The target is a type II toxin-antitoxin system PemK/MazF family toxin from an unclassified Methanohalophilus.

Target sequence: MRRDVILCQITSRKPADNCAVYVSDSDLSEGSLRQGSWVRVNKIFTMESSNVLKIIGNVHLYKQKEIQNKLLKLFL

Starting nanobody, numbered sequentially along the chain: QVQLVESGGGSVQAGGSLRLSCAASGVEGAIIFEGWFRQAPGKQREFVAAISVEFGTTYYADSVKGRFTITRDNAKNTMYLQMDSLKPEDTAVYYCNALIALRGRGLENYWGQGTQVTVSS

Modelled complex:
């Protein structure tokens, strides 16, 4: 059974818009991040989970909530 | 093709209850948020309630907190709004809305056609 995953674009440069959340290595609960990066919540897409090449870590719940709240503002 | 269909609107006396439903079909992707907005005559459309589909987190406008409850049946792809202790000021056309990440297209909002709720004093 195939499952879709929900993905956001990540970039190392701060985007000009207000639709990004900064994530550093200290925000990860697992894995590591060489460089702080910006999660662009307005650049969201889906793909089949079989197309995911690698999982490099997980974010802490507090950062996950920050991303969700930023995403909520796109709905409102 | 995405379709949102509201049902359950009607007329009720103040203090009464109604339950609205919003059934989603034709979704090729993931619904990120679903929610309810309402518009009374001569007023701007206002937010009522929302649910994060993946996480189940709910959000309410201050004017409806404690009286309205949003829920979702993920198996039926259907969202509900239970409206209790209704007041005449709740009279409006209620719209369901979904923020959907479609495969290959990104984020788009989709709106239902609206269902009328009338609360008489």
């Amino acid at each position: 059974m195939r499952r879709d995953v929900i993905l956001c674009q990540i970039t190392s440069r701060k985007p000009a818009d207000n639709c990004a959340v900064y994530v550093s290595d200290s925000d990860l609960s697992e894995g590591s991040l060489r460089q702080g990066s910006w999660v662009r919540v307005n650049k969201i897409f889906t793909m089949e989970s079989s197309n995911v090449l690698k999982i490099i870590g997980n974010v802490h719940l507090y950062k996950q909530k920050e991303i969700q709240n930023k995403l909520l503002k796109l709905f409102l | 093709q995405v379709q949102l269909v509201e049902s359950g609107g009607g007329s009720v006396q103040a203090g009464g209850s109604l339950r609205l439903s919003c059934a989603a079909s034709g979704v090729e992707g993931a619904i990120i948020f679903e929610g309810w907005f309402r518009q009374a005559p001569g007023k701007q459309r206002e937010f009522v309630a929302a649910i994060s589909v993946e996480f189940g987190t709910t959000y309410y406008a201050d004017s409806v907190k404690g009286r309205f409850t949003i829920t979702r049946d993920n198996a039926k792809n259907t969202m509900y709004l239970q409206m209790d202790s209704l007041k005449p000021e709740d009279t409006a056309v209620y719209y369901c809305n979904a923020l959907i990440a479609l495969r290959g297209r990104g984020l788009e909002n989709y709106w239902g056609q609206g269902t009328q709720v009338t609360v008489s004093s």

All structures and binding effects described here are computed predictions, not laboratory measurements.

## Candidate 1

With Phe33Val/Glu34Met/Phe55Tyr introduced, the binder's predicted affinity falls. In the starting design, Phe33 in CDR1 rests against Leu71, Leu72 and Phe75 of a target helix, Glu34 grazes Phe75, and Phe55 in CDR2 meets the target's Gln68. The candidate has no reliable pose, so the cause is unclear.

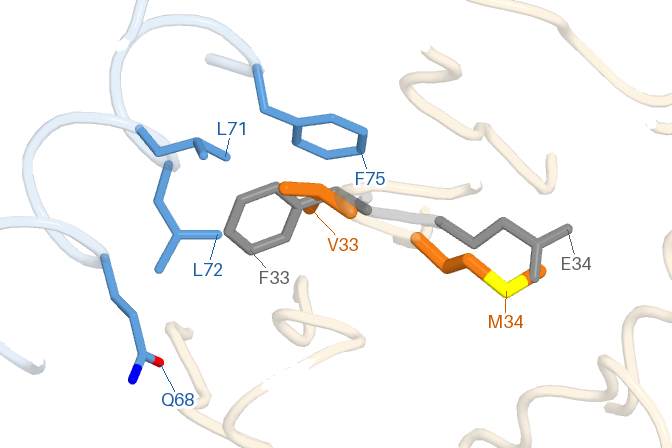
Phe33Val and Glu34Met near Gln68, Leu71, Leu72 and Phe75, with old side chains gray, new ones orange and target residues blue. In every panel, a dashed line is a polar contact in that particular model; the text follows the consensus of the predictions, so the two can differ.

## Candidate 2

Following Phe33Trp/Leu107Lys, modelled binding is greatly reduced, and the binder's placement becomes uncertain. Tryptophan may crowd the helix, or lysine may bring an unwelcome charge to the spot where Leu107 in CDR3 lies against the target's Asn42 and Ile44.

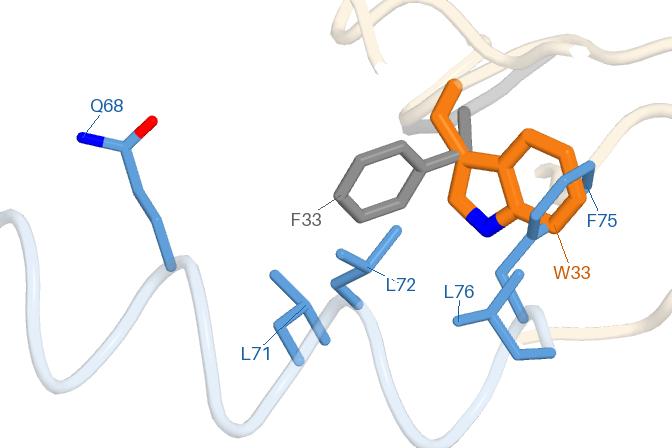
Phe33Trp laid onto the earlier pose, near target Gln68, Leu71, Leu72, Phe75 and Leu76.

## Candidate 3

As a result of Leu99Val/Ala101Thr/Asn109Glu, much predicted affinity is lost. All three sit in CDR3, where Leu99 covers the target's Leu74 and Phe75, Asn109 brushes that pair, and Ala101 touches Ile44. No dependable pose emerges, though a shorter side chain and a new charge could both suit this nonpolar surface poorly.

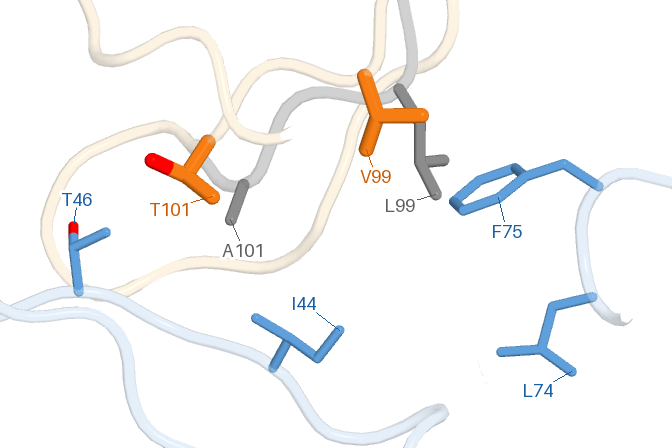
Leu99Val and Ala101Thr beside target Ile44, Thr46, Leu74 and Phe75.

## Candidate 4

For Phe33Tyr/Tyr59Ser/Asn97Tyr, expected affinity is sharply diminished versus the working design, with no trustworthy pose. Serine removes the CDR2 ring that leans on the target's Leu72, while both new tyrosines add bulk where the binder meets Phe75. Either change could disturb the fit.

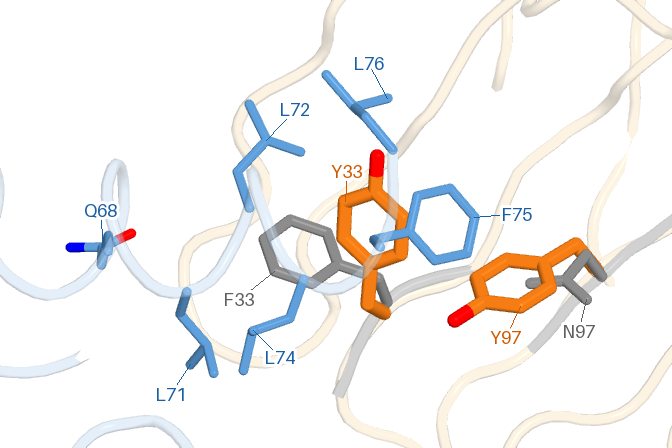
Phe33Tyr and Asn97Tyr laid onto the earlier pose, near target Leu71, Leu72, Leu74 and Phe75.

## Candidate 5

Against the working design, Glu54Tyr/Arg103Gly/Asn109His likely wins on predicted binding. Tyr54 in CDR2 reaches Ile6 on a target strand, where glutamate had no lasting contact. His109 lies against Phe75 and hydrogen bonds to the Leu74 backbone. Gly103 gives up arginine's salt bridge with the target's Asp4, but also removes a like charge near Arg2. The individual contributions cannot be separated, and all three swaps enter the working design.

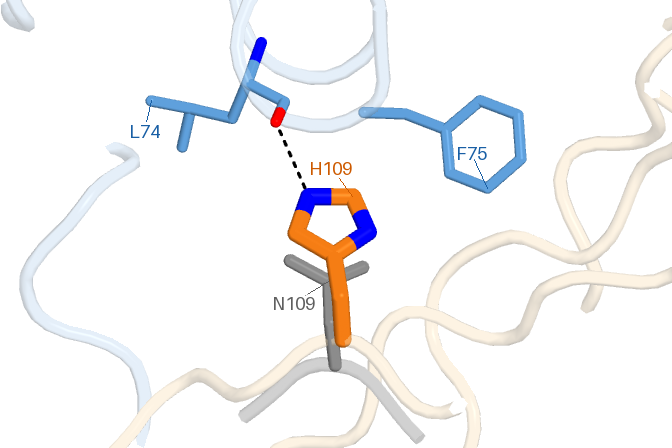
Asn109His beside target Leu74 and Phe75.

## Candidate 6

With Ala101Ser introduced, predicted affinity holds about steady. Serine keeps alanine's contact with the target's Ile44 and adds a hydrogen bond to its backbone. That bond may only repay the cost of taking a hydroxyl out of water. The working design keeps alanine.

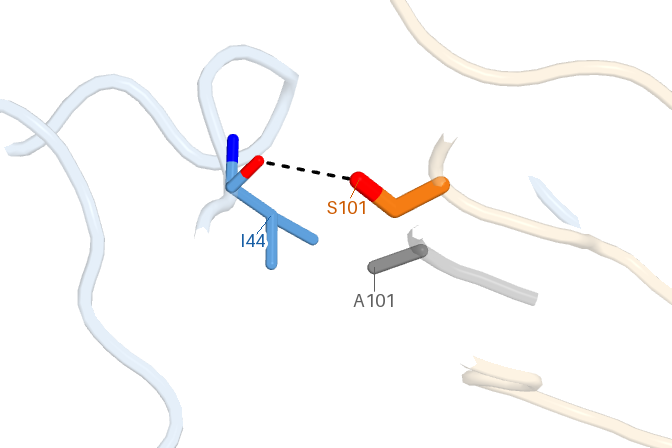
Ala101Ser beside target Ile44.

## Candidate 7

Following Phe33Tyr/Tyr59Phe/Arg105Leu, computed binding is reduced. Tyr33 keeps its helix contacts and adds a hydrogen bond to the target's Gln68 backbone, and Phe59 still meets Leu72. Leu105 in CDR3 settles on Lys43 and Phe45, whereas arginine only skimmed that strand. Apart from the binder's Leu107 leaving Asn42, the contacts offer little explanation.

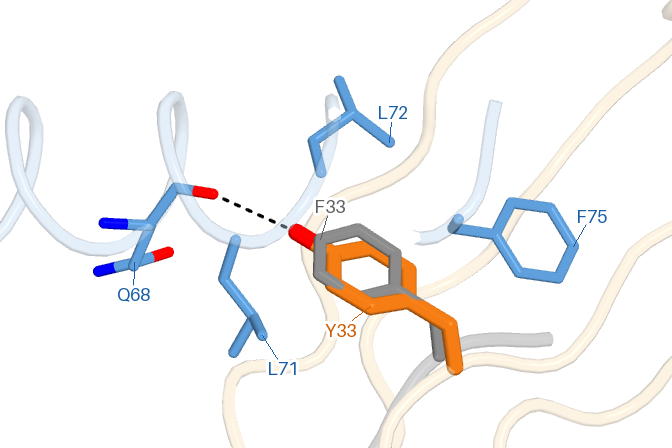
Phe33Tyr beside target Gln68, Leu71, Leu72 and Phe75.

## Candidate 8

As a result of Glu34Asp/Tyr54Gln/Leu107Ala, predicted affinity is lost. Asp34 and Gln54 make no stable contacts, giving up the target's Phe75 and Ile6 respectively, and Ala107 trades Asn42 and Ile44 for Phe75. The binder's Leu99 and His109 also let go of Leu74. Framework Phe37 gains Leu76, apparently too little to compensate.

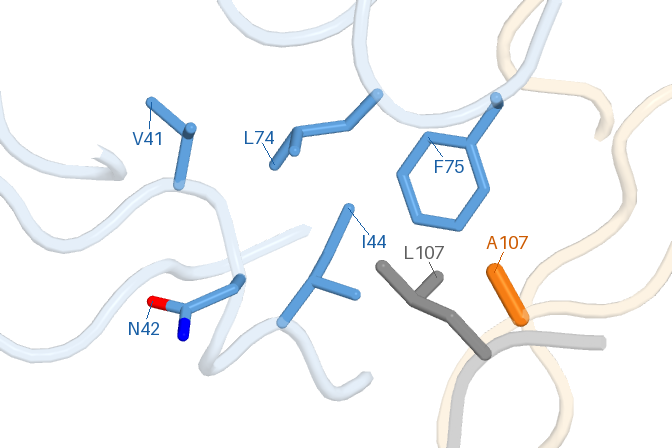
Leu107Ala near target Val41, Asn42, Ile44, Leu74 and Phe75.

## Candidate 9

For Gly35Asp/Tyr59Gln, modelled affinity is far below that of the working design, and the pose is unresolved. Gly35 in CDR1 just reaches the target's Phe75, so aspartate could put a charge against that ring. Glutamine replaces the aromatic cover on Leu72 with a flexible polar chain.

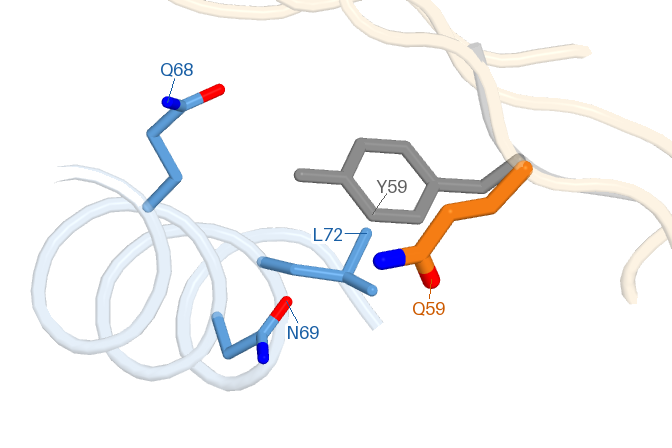
Tyr59Gln laid onto the earlier pose, near target Gln68, Asn69 and Leu72.

## Candidate 10

Against the working design, Leu99Thr likely loses on predicted binding, and no firm pose is found. This swap stands alone, so position 99 itself matters. Threonine is shorter and more polar than leucine, and probably covers the target's Leu74 and Phe75 less well.

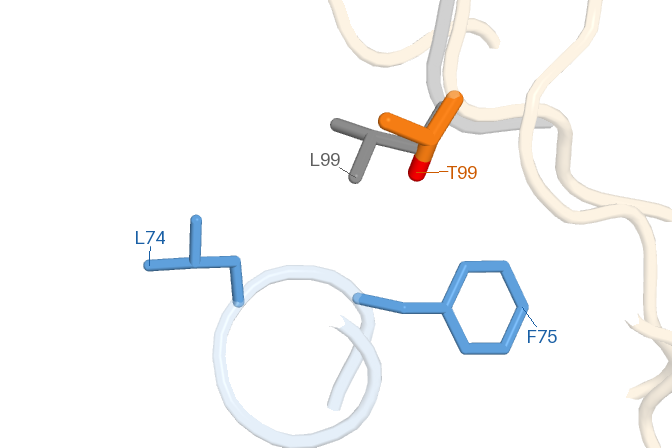
Leu99Thr beside target Leu74 and Phe75.

## Candidate 11

With Phe33Ile/Ala101Ser/Gly104Trp introduced, predicted affinity rises. Ile33 holds the target's Leu71 and Phe75 but releases Leu72. Ser101 again bonds to the Ile44 backbone, and Trp104 in CDR3 sets a broad ring against Phe45, which glycine hardly reached. Since serine alone made little difference, the gain probably involves one or both of the other swaps. All three are carried forward.

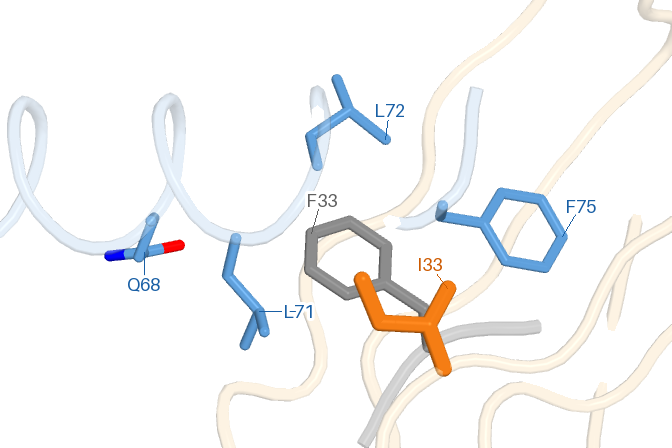
Phe33Ile beside target Gln68, Leu71, Leu72 and Phe75.

## Candidate 12

Following Leu99Phe, modelled binding is enhanced. Phenylalanine meets the same target residues as leucine, Leu74 and Phe75, although the binder's His109 loses its bond to the Leu74 backbone. Together with the threonine result, this suggests that the site rewards a large hydrophobic surface. Phe99 joins the working design.

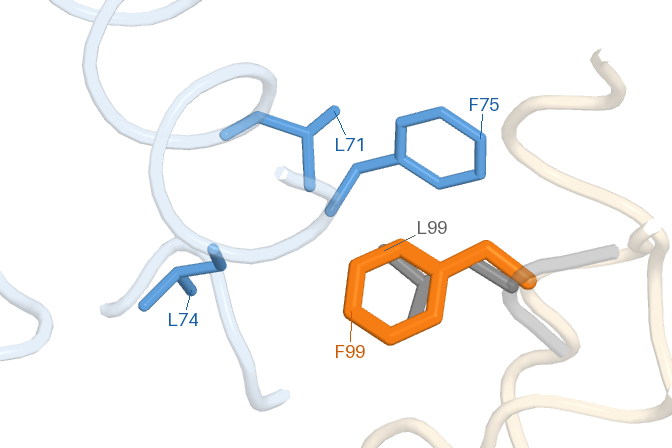
Leu99Phe beside target Leu71, Leu74 and Phe75.

## Candidate 13

As a result of Ala30Ile/Glu108Tyr, predicted affinity is gained. Ala30 in CDR1 only grazes the target's Thr46 in the working design, whereas isoleucine extends over Ile44, Phe45 and Thr46. The binder's Leu107 meanwhile leaves Ile44. Neither residue at CDR3 position 108 holds a contact, so Ile30 is the more plausible contributor, though it is not tested alone. Both swaps are kept.

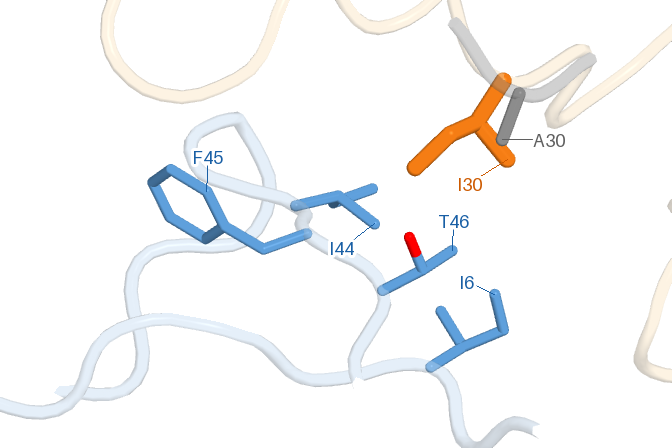
Ala30Ile beside target Ile6, Ile44, Phe45 and Thr46.

## Candidate 14

For Phe55Pro, expected affinity is diminished versus the working design. Proline loses phenylalanine's contact with the target's Gln68, and the binder's nearby Thr57 loses its hydrogen bond to that residue. Proline's short reach and constrained backbone may together loosen CDR2 from the helix.

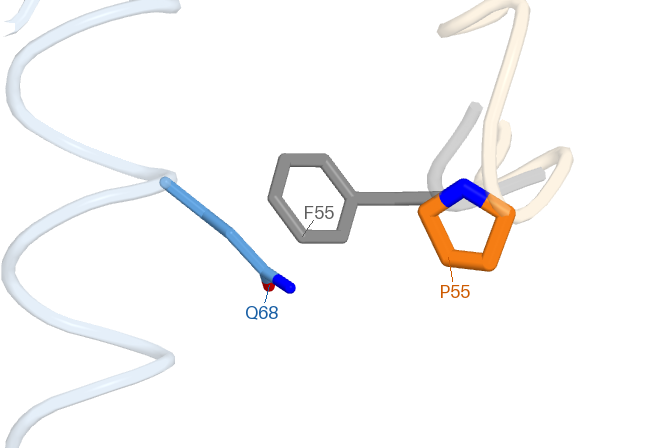
Phe55Pro near target Gln68.

## Candidate 15

Against the working design, Gly35Arg/Tyr54Val/Phe99Val likely loses heavily on predicted binding. Arg35 contacts the target's Phe75 and bonds to its backbone, Val54 still meets Ile6, and Val99 keeps Phe75 but drops Leu74. New contacts appear elsewhere, yet the binder's Ile33 leaves Leu71, and framework Phe37 and Phe47 leave Phe75. Added bulk at 35 and reduced bulk at 99 may unseat the hydrophobic core.

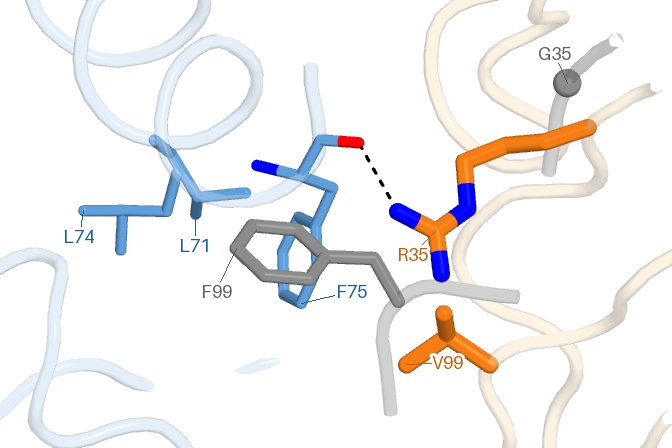
Phe99Val and Gly35Arg beside target Leu71, Leu74 and Phe75.

## Candidate 16

With Ile32Gln/Ala50Ile/His109Gly introduced, predicted affinity falls steeply, and the binder cannot be placed reliably. Ile32 in CDR1 spans the target's Ile44 and Leu71, a nonpolar setting that probably suits glutamine poorly. Isoleucine may crowd Phe75 where Ala50 in CDR2 fits. Glycine removes the histidine that now touches Phe75 and bonds to its backbone.

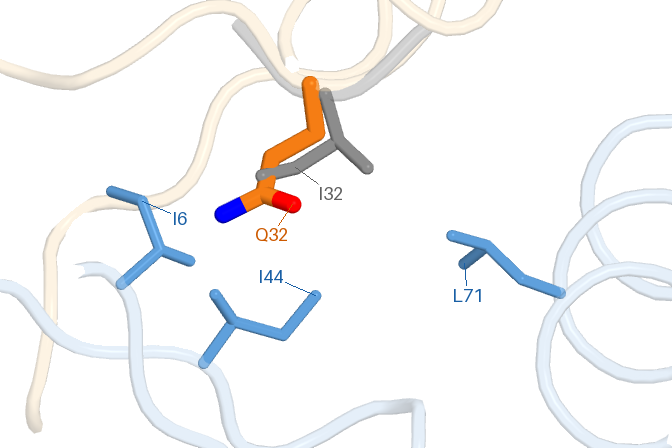
Ile32Gln laid onto the earlier pose, near target Ile6, Ile44 and Leu71.

## Candidate 17

Following Ile30Val/Phe55Leu/Tyr59Arg, computed binding is greatly reduced. Val30 retains only Thr46 on the target strand. Leu55 and Arg59 still reach Gln68 and Leu72, but without aromatic rings. The binder's Phe47 loses Phe75, and Thr57 loses its Gln68 bond. Fresh contacts from Asn97, Phe99 and Leu107 apparently fail to offset these losses.

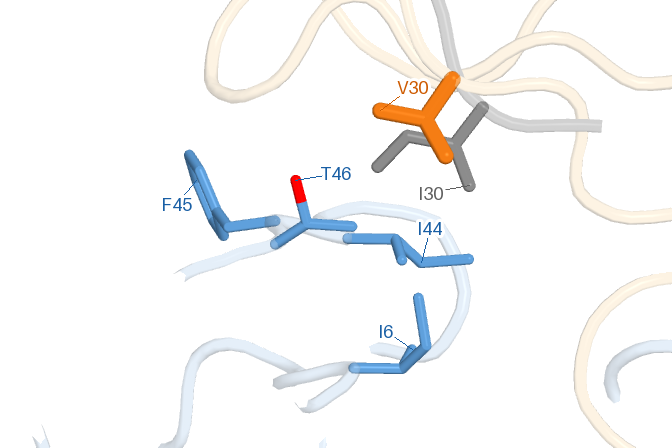
Ile30Val beside target Ile6, Ile44, Phe45 and Thr46.

## Candidate 18

As a result of Phe99Ser/Gly103Val, a great deal of predicted affinity is lost, leaving no credible pose. Serine removes the ring covering the target's Leu74 and Phe75, in line with the other small residues tried at 99. Valine may also crowd the stretch from Asn42 to Phe45, which Gly103 skims.

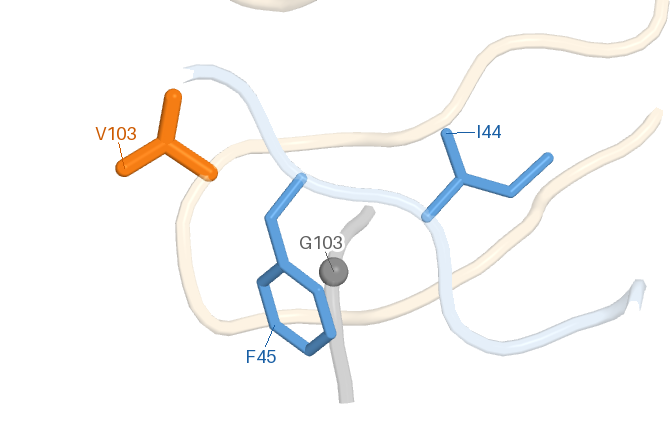
Gly103Val laid onto the earlier pose, near target Ile44 and Phe45.

## What this target wants

The best design is candidate 13, carrying Ala30Ile/Phe33Ile/Glu54Tyr/Leu99Phe/Ala101Ser/Arg103Gly/Gly104Trp/Glu108Tyr/Asn109His. It is predicted to bind far better than the start, with a confidently modelled interface.

Final sequence: QVQLVESGGGSVQAGGSLRLSCAASGVEGIIIIEGWFRQAPGKQREFVAAISVYFGTTYYADSVKGRFTITRDNAKNTMYLQMDSLKPEDTAVYYCNAFISLGWRGLYHYWGQGTQVTVSS

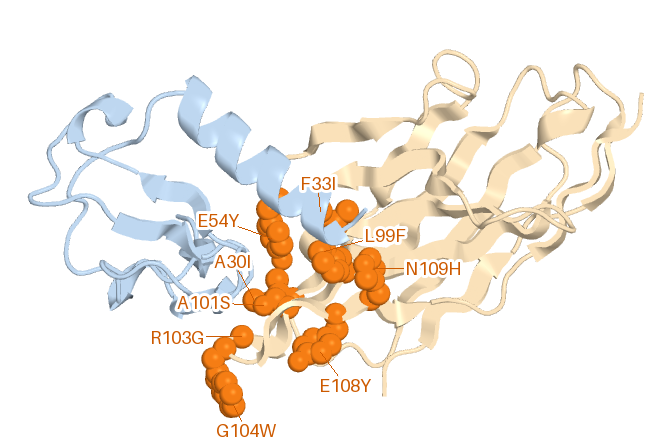
The final complex, with the target pale blue, the binder pale orange and side chains that differ from the start as orange spheres.

The predictions favor hydrophobic coverage of the target helix, centered on Phe75. Binder Ile33, Phe37, Phe47, Ala50, Phe99 and His109 surround that ring. Position 99 has the clearest preference, with phenylalanine ahead of leucine and leucine ahead of threonine. Along the same helix, binder Tyr59 covers Leu72, while Phe55 and a hydrogen bond from Thr57 hold Gln68.

On the target strands, the favored design places nonpolar bulk: Ile30 over Ile44 to Thr46, Ile32 between Ile44 and the helix, Tyr54 on Ile6 and Trp104 on Phe45. Leu107 meets the adjoining Asn42. Ser101, His109 and the backbone of Trp104 add hydrogen bonds, though the serine alone brings no clear predicted gain.

The predictions disfavor a small side chain at binder position 99 and proline at 55. With less certainty, because these swaps come in groups, they also disfavor polar replacements at 32 and 59, and bulk or charge at 35, where glycine leaves room for the target's Phe75.